# Designing a minibinder for a Flavobacteriaceae lipocalin-like protein

The target is a lipocalin-like domain-containing protein from Flavobacteriaceae.

Target sequence: MKKINLASLILISLMFINCSSDDDDDNQEAASIIGQWKLESKLFGGNQLTLDDCEQGEGVIFTDNFIANFIIVDIEGFEPDIIQEGFEDCDFRYAEYTYLLNETNKLLYRIVEGEGATAGVDDSITIFEIEILNNQSLRIKSIARSNQGTINDVEMNSVDIDASSRQTLIYTR

Starting binder: MRERLLYLLINFFKAFKSKGPMEELFERFLEFLQNYSGEFDLDSYEEIREVFEENYDEVRREVRR

The two are predicted to dock like this:
Amino acid sequence: MKKINLASLILISLMFINCSSDDDDDNQEAASIIGQWKLESKLFGGNQLTLDDCEQGEGVIFTDNFIANFIIVDIEGFEPDIIQEGFEDCDFRYAEYTYLLNETNKLLYRIVEGEGATAGVDDSITIFEIEILNNQSLRIKSIARSNQGTINDVEMNSVDIDASSRQTLIYTR
Amino acid sequence: MRERLLYLLINFFKAFKSKGPMEELFERFLEFLQNYSGEFDLDSYEEIREVFEENYDEVRREVRR
């Protein structure tokens, strides 16, 4: 699998072309998604969901090697548990994904790579629109998903998510 | 797990009050569960479906009262 494919390299090249560096006044400082983000709120179809005490400690870590580790409440009792500051009585775990960005189109691809018979053939991909990314806030909204083909085929294979079923995740750091 | 799923099913119908065939509502419930990302994955699908099928009609009616 390795975490980067040809489509990722093409997206990186497009970002360089599109980001020819003039310091326009209406450009915000380019913010990196890399690092740890704390969950602030979740929406479903635009409706804010209630987070319980432990869910308020959820988050995500984006690495510079294309791993997104979502920090989630551990319902199934996996080990080892993750300790979150201020939530020491809660059990958390990582849900690990490969991720890719299209910064020009403001898209985040969250990828579960195929295993066994589907390795290299069919991945599960959720496409998020990045609505806000700055030094303090990350807001992403699910817009489409694919469960066949790889990232190279995602535009052809993706199916739109109904607006009433879209997940919005709002993070801070 | 079943108690957590029942709790989330109640919250789903508070947030999404549409009527429709069970299969369509189930697909929307799976999307809803992504708001609790990583708590539920493909290995949980059969249990999620079982809990949904057994309870959705009663939960939907109770939330609407």

All structures and outcomes here are computed, so each verdict reflects a predicted interface and not a binding experiment.

## The binder's second helix and the loop beyond it

The first variant, N35D, leaves predicted affinity about level. It turns an amide on helix 2 into an acid, but neither design settles into a reliable pose, so the new charge has no identifiable partner. The starting design remains the incumbent.

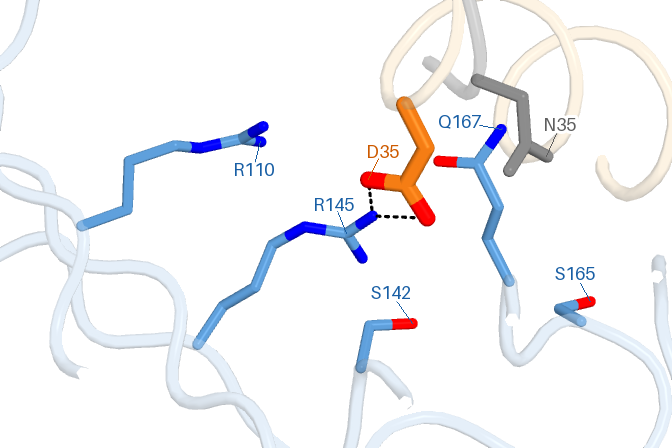
N35D near target R110, R145 and Q167, with the old side chain in gray, the new one in orange and target residues in blue. Only one of the repeated predictions is pictured each time, with dashes for its possible hydrogen bonds; only those that persist from model to model count as bonds in the text.

Q34H/Y36L/E39R underperforms in silico. The replacements remove an aromatic ring from helix 2, add an imidazole nearby and reverse a charge in the next loop. The binder's placement is still uncertain, and no contact explains the decline.

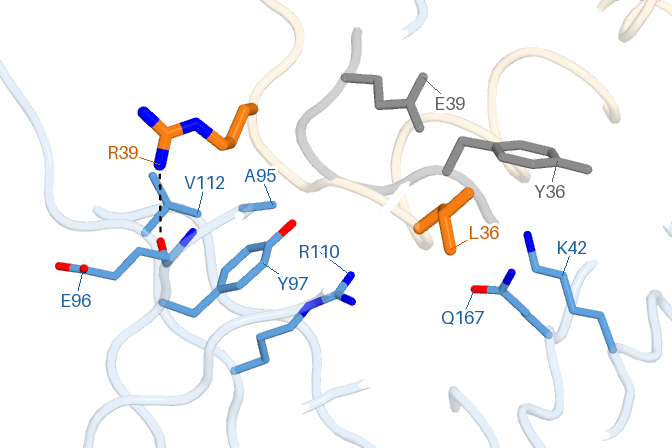
E39R and Y36L with target K42, Y97, R110 and Q167.

With D41S, predicted affinity holds steady. The loop gives up a negative charge, and the serine only grazes target E76. The replacement is not kept.

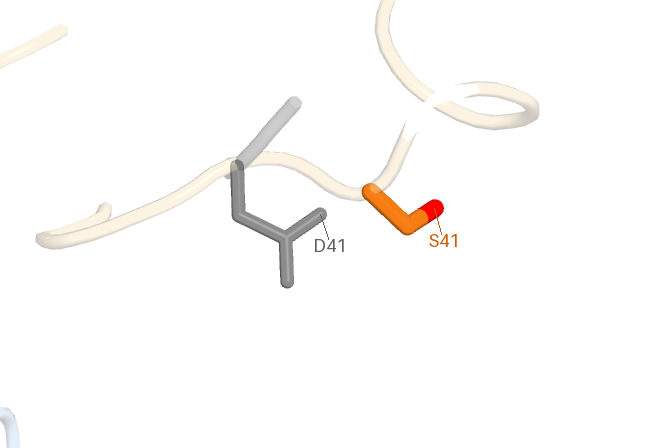
D41S, with no target residue close enough to be drawn.

Y36V alone lowers predicted affinity. Valine is smaller than tyrosine and less comfortable in a helix; either could matter, but without a dependable pose this is conjecture.

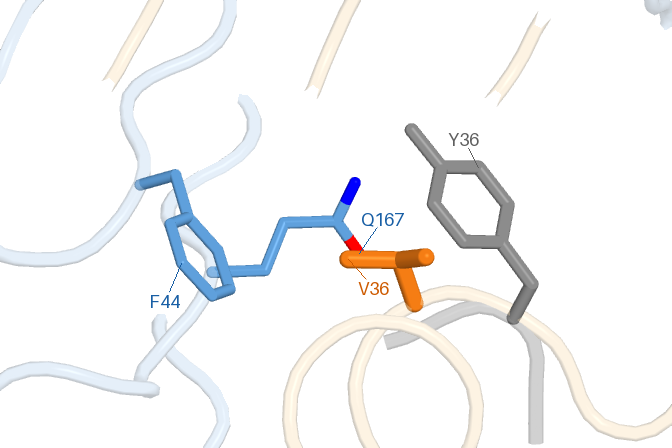
Y36V with target F44 and Q167.

E31I/F32Y/G38R also underperforms the incumbent in silico. Helix 2 loses an acid and gains a ring hydroxyl, while the loop loses a flexible glycine. The model again cannot place the binder, leaving the cause open.

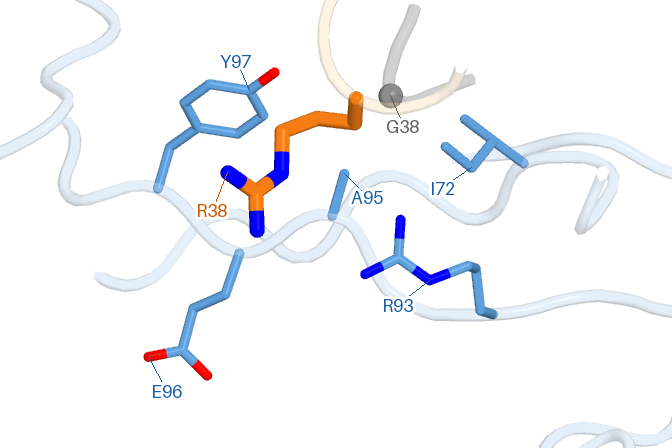
G38R with target I72, R93 and Y97.

## Helix 1 and the face of helix 2

For Y7H/L8H/S37L, predicted affinity rises sharply, and a well-defined complex appears. On helix 1, H7 lies against target D52 and E55 and hydrogen-bonds to E55, a natural role for an imidazole beside carboxylates. H8 only brushes target E55 and I75, and L37 on helix 2 has no consistent partner.

Unchanged residues supply much of the interface: binder R4 forms salt bridges with target D52 and E55, and binder F32 rests on target F44 and L49. No single replacement can take the credit, and all three pass into the new incumbent.

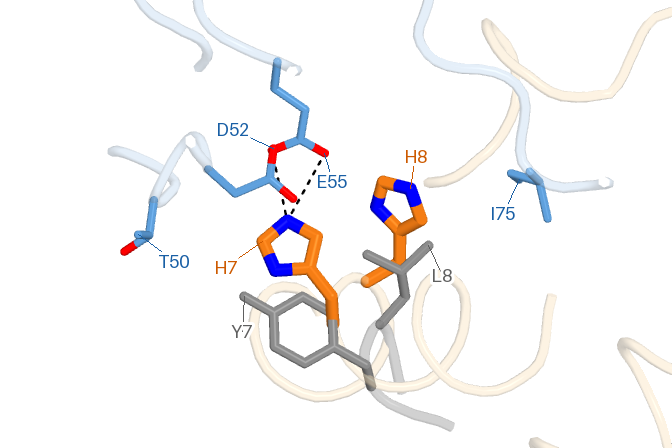
Y7H and L8H with target T50, D52, E55 and I75.

R4F/F32I/Y36R sends predicted affinity steeply down, and the defined pose is lost. Phenylalanine cannot reproduce R4's salt bridges, isoleucine lacks the flat ring that F32 lays on the target, and arginine puts a positive charge where Y36 skims target K42. Any of these could contribute.

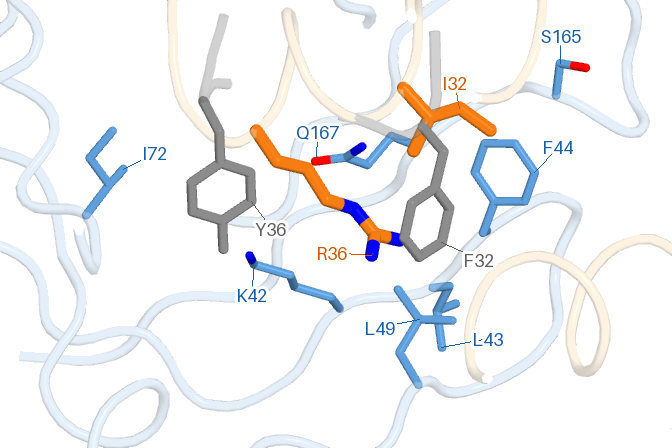
Y36R and F32I with target K42, F44, L49 and Q167.

F32S on its own underperforms by a wide margin in silico. In the incumbent, F32 covers target F44 and L49 while its backbone hydrogen-bonds to target Q167. Serine retains the backbone but offers almost no nonpolar surface, and the binder no longer docks convincingly. The ring's packing therefore looks like an anchor of the complex.

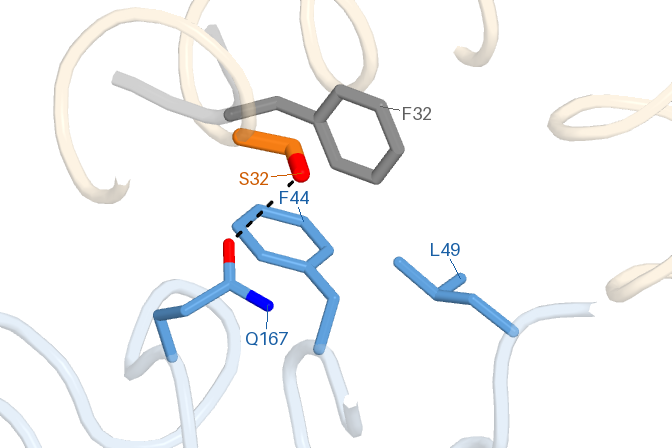
F32S with target F44, L49 and Q167.

Predicted affinity falls heavily with H7K/H8Y/Q34L, which also has no reliable pose. Lysine might seem suited to target D52 and E55, but it may not reproduce the way H7's ring fits against them. The bulkier Y8 could also be responsible, as could L34, although Q34 has no steady contact to lose.

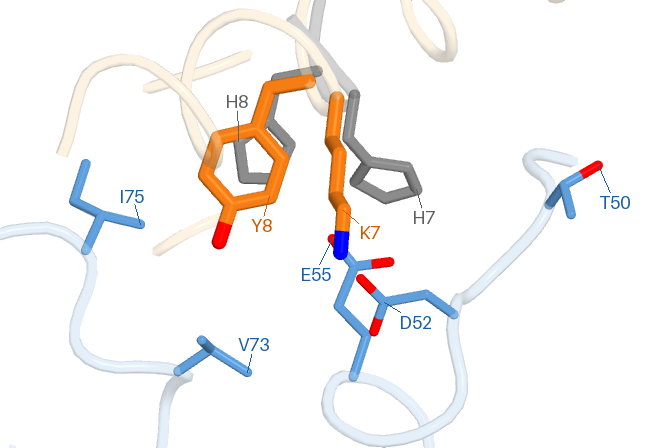
H7K and H8Y with target D52, E55, V73 and I75.

Y36M performs on a par with the incumbent in silico. Where tyrosine only skims target K42 and I72, methionine packs against K42 and L49. A long, flexible nonpolar chain is evidently tolerated, but the closer contact brings no advantage, so Y36 stays.

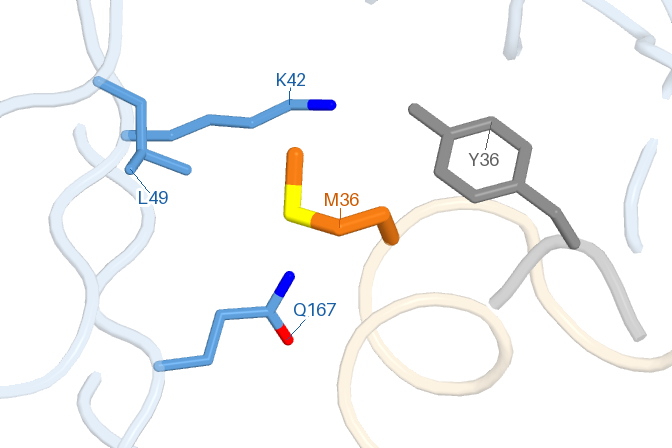
Y36M with target K42, L49 and Q167.

## Polar contacts around the hydrophobic patch

N11S/R28L/Q34R brings a large fall in predicted affinity. N11 packs on target L49 and T50 and hydrogen-bonds to the T50 backbone, whereas the shorter serine merely grazes target E55. L28 trades arginine's hydrogen bond to target S165 for packing on S165 and F44, and R34 sits against target R145, positive beside positive.

The binder shifts, and R4 loses both salt bridges. New contacts form, including binder R4 with target E76, but apparently do not compensate.

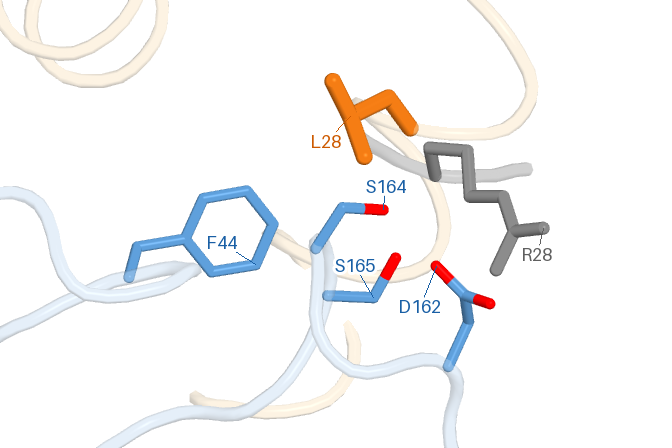
R28L with target F44, D162, S164 and S165.

H7Y/H8L/Y36Q underperforms in silico. The restored Y7 retains the interactions with target D52 and E55 and adds backbone hydrogen bonds to target T50 and D52, while L8 barely reaches E55. Q36 hydrogen-bonds to target K42, but binder S44, on helix 3, loses its bond to target E76.

The added hydrogen bonds thus do not make a better design. The complex does survive without either histidine, hinting that L37 helps establish the pose despite its lack of steady contacts.

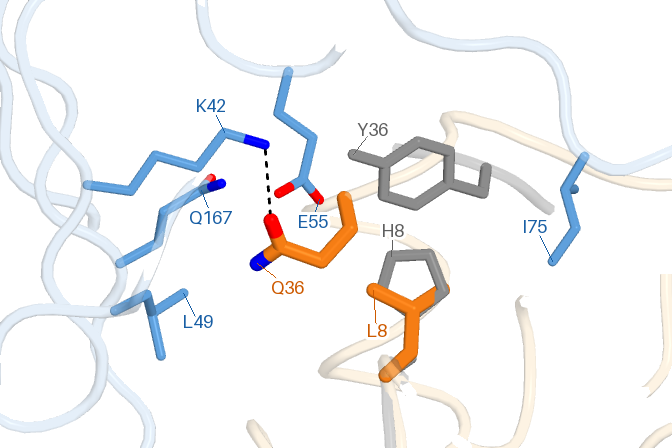
Y36Q and H8L with target K42, L49, E55 and Q167.

With F16Q/L33A/N35D, predicted affinity drops a long way. Q16, in the loop after helix 1, still touches target F44 and gains a hydrogen bond to the backbone of target S164. D35 exchanges asparagine's bond to target Q167 for a salt bridge with target R110. Elsewhere, binder Q34 gains a bond to target R145, while binder R28 and S44 lose theirs to target S165 and E76.

Position 33 has no steady target contact as leucine or alanine. Removing two large hydrophobic side chains may loosen the binder's own core, but the three effects cannot be separated.

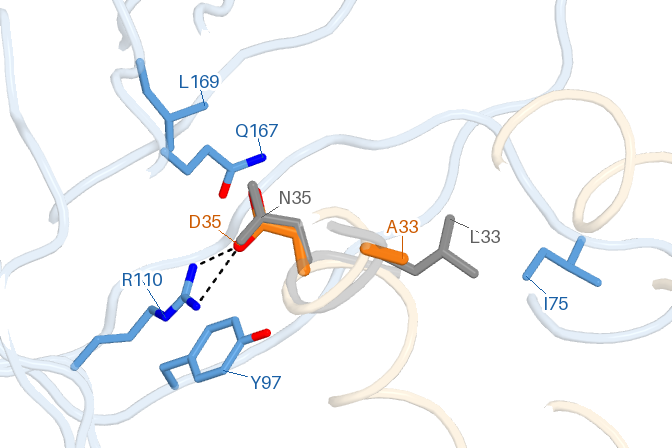
N35D and L33A with target Y97, R110, Q167 and L169.

H8L/R28K/Y36Q lowers predicted affinity. K28 hydrogen-bonds to target S164 as well as S165, Q36 again bonds to target K42, and L8 remains peripheral. On helix 1, R4 no longer packs on target I75, nor H7 on target E55. Both variants pairing H8L with Y36Q underperform, which casts suspicion on that pair without singling out either member.

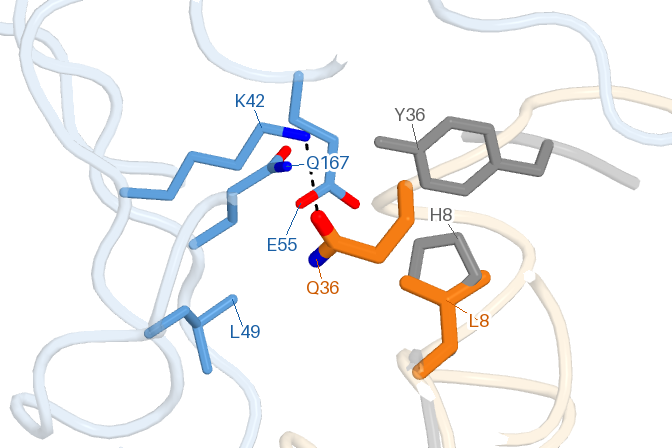
Y36Q and H8L with target K42, L49, E55 and Q167.

## The flanks of helix 2 and the start of helix 3

E31K/F32H/Y36H greatly underperforms in silico, with no trustworthy pose. Binder E31 forms a salt bridge with target R145, which lysine would be expected to repel. H32 keeps a ring but is smaller and more polar than phenylalanine, probably a poor match for target F44 and L49. H36 likewise offers less nonpolar surface, and the individual costs are unknown.

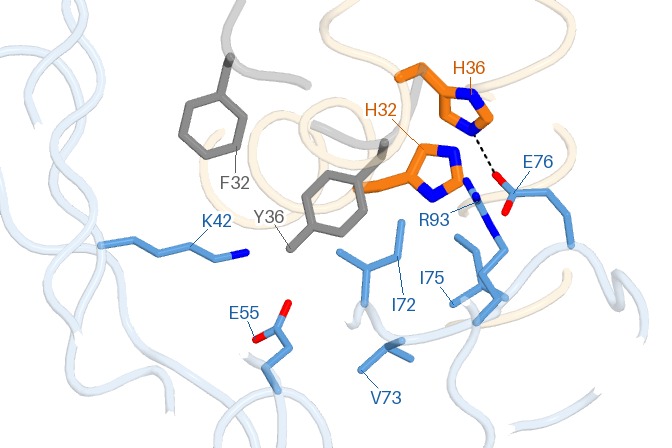
Y36H and F32H with target K42, I72, I75 and E76.

Under H8L/R28K/S44I, predicted affinity falls steeply and the pose dissolves. The first two replacements still allow a defined complex when combined with Y36Q, so suspicion turns to S44I. Isoleucine has no hydroxyl to bond with target E76 and would set a bulky nonpolar group beside that acid. This remains an inference, since S44I is not tested alone.

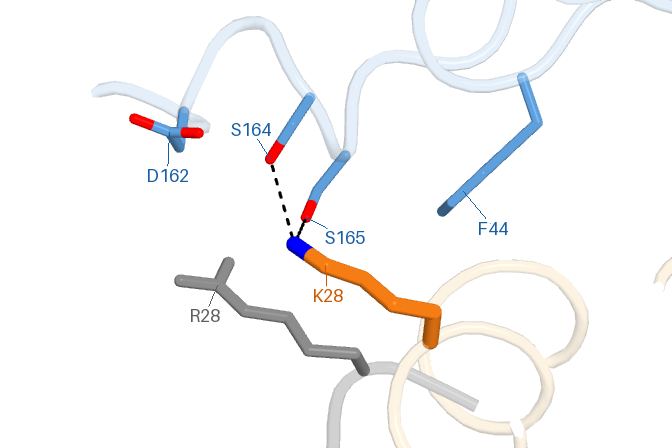
R28K with target F44, D162, S164 and S165.

N35D, now made singly on the incumbent, raises predicted affinity substantially and is kept. N35 offers a hydrogen bond to target Q167. D35 forms a salt bridge with target R145, packs on Q167 and makes backbone hydrogen bonds with Q167 and target R110. Binder L37 also comes to rest on target I72.

An acid plausibly suits this site because two target arginines lie close by. The same replacement is neutral in the starting design, perhaps because no stable pose presents it to them, and its benefit may be masked when F16Q and L33A accompany it.

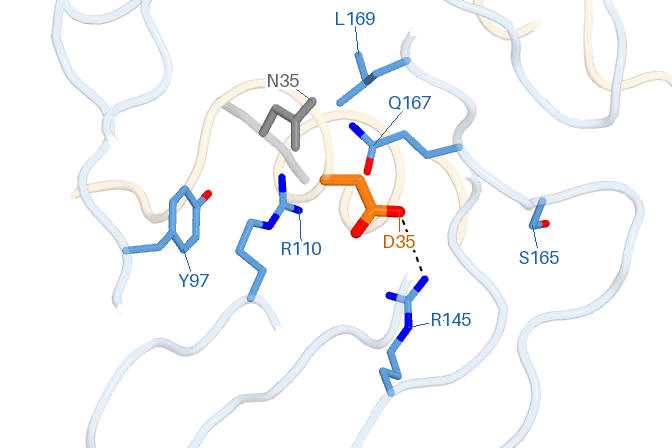
N35D with target R110, R145, Q167 and L169.

## What the target wants

The best design carries Y7H/L8H/N35D/S37L. It has a confidently predicted interface and far outperforms the starting binder in silico.

Final binder: MRERLLHHLINFFKAFKSKGPMEELFERFLEFLQDYLGEFDLDSYEEIREVFEENYDEVRREVRR

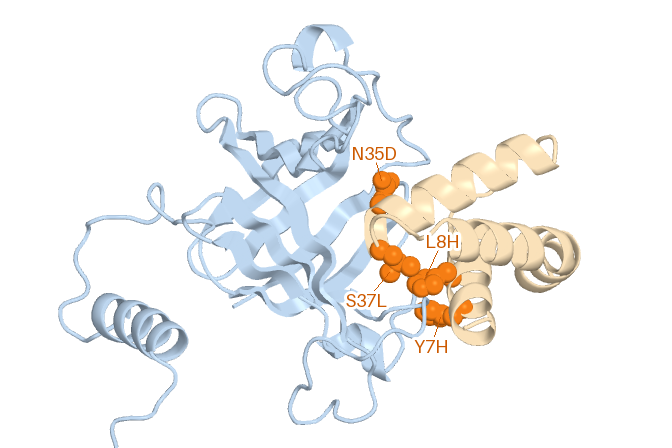
The final complex, with the target in pale blue, the binder in pale orange and side chains that differ from the start as orange spheres.

The predictions favor large hydrophobic side chains over target F44 and L49. Binder F32 has the strongest support, with F12, A15 and F16 also gathered around target F44. In the final model, binder Y36 packs on target K42, L49, Q167 and L169; methionine is a tolerated substitute in the preceding incumbent. Binder L5, L37 and F40 cover target I75, with L37 also reaching I72.

Around this packing, the models favor complementary charges and hydrogen bonds. Target D52 and E55 take an arginine at binder position 4 and a hydrogen-bonding ring at 7, while the basic site at target R110 and R145 favors aspartate at 35. Binder N11, R28 and S44 bond to target T50, S165 and E76 respectively, although their individual worth is untested.

The clearest thing to avoid is a small polar residue at binder position 32. Variants with several replacements also caution against positive charges near target R145, bulk at binder position 44, and removing hydrophobic residues that may support the binder's fold. Extra hydrogen bonds alone do not reliably raise predicted affinity.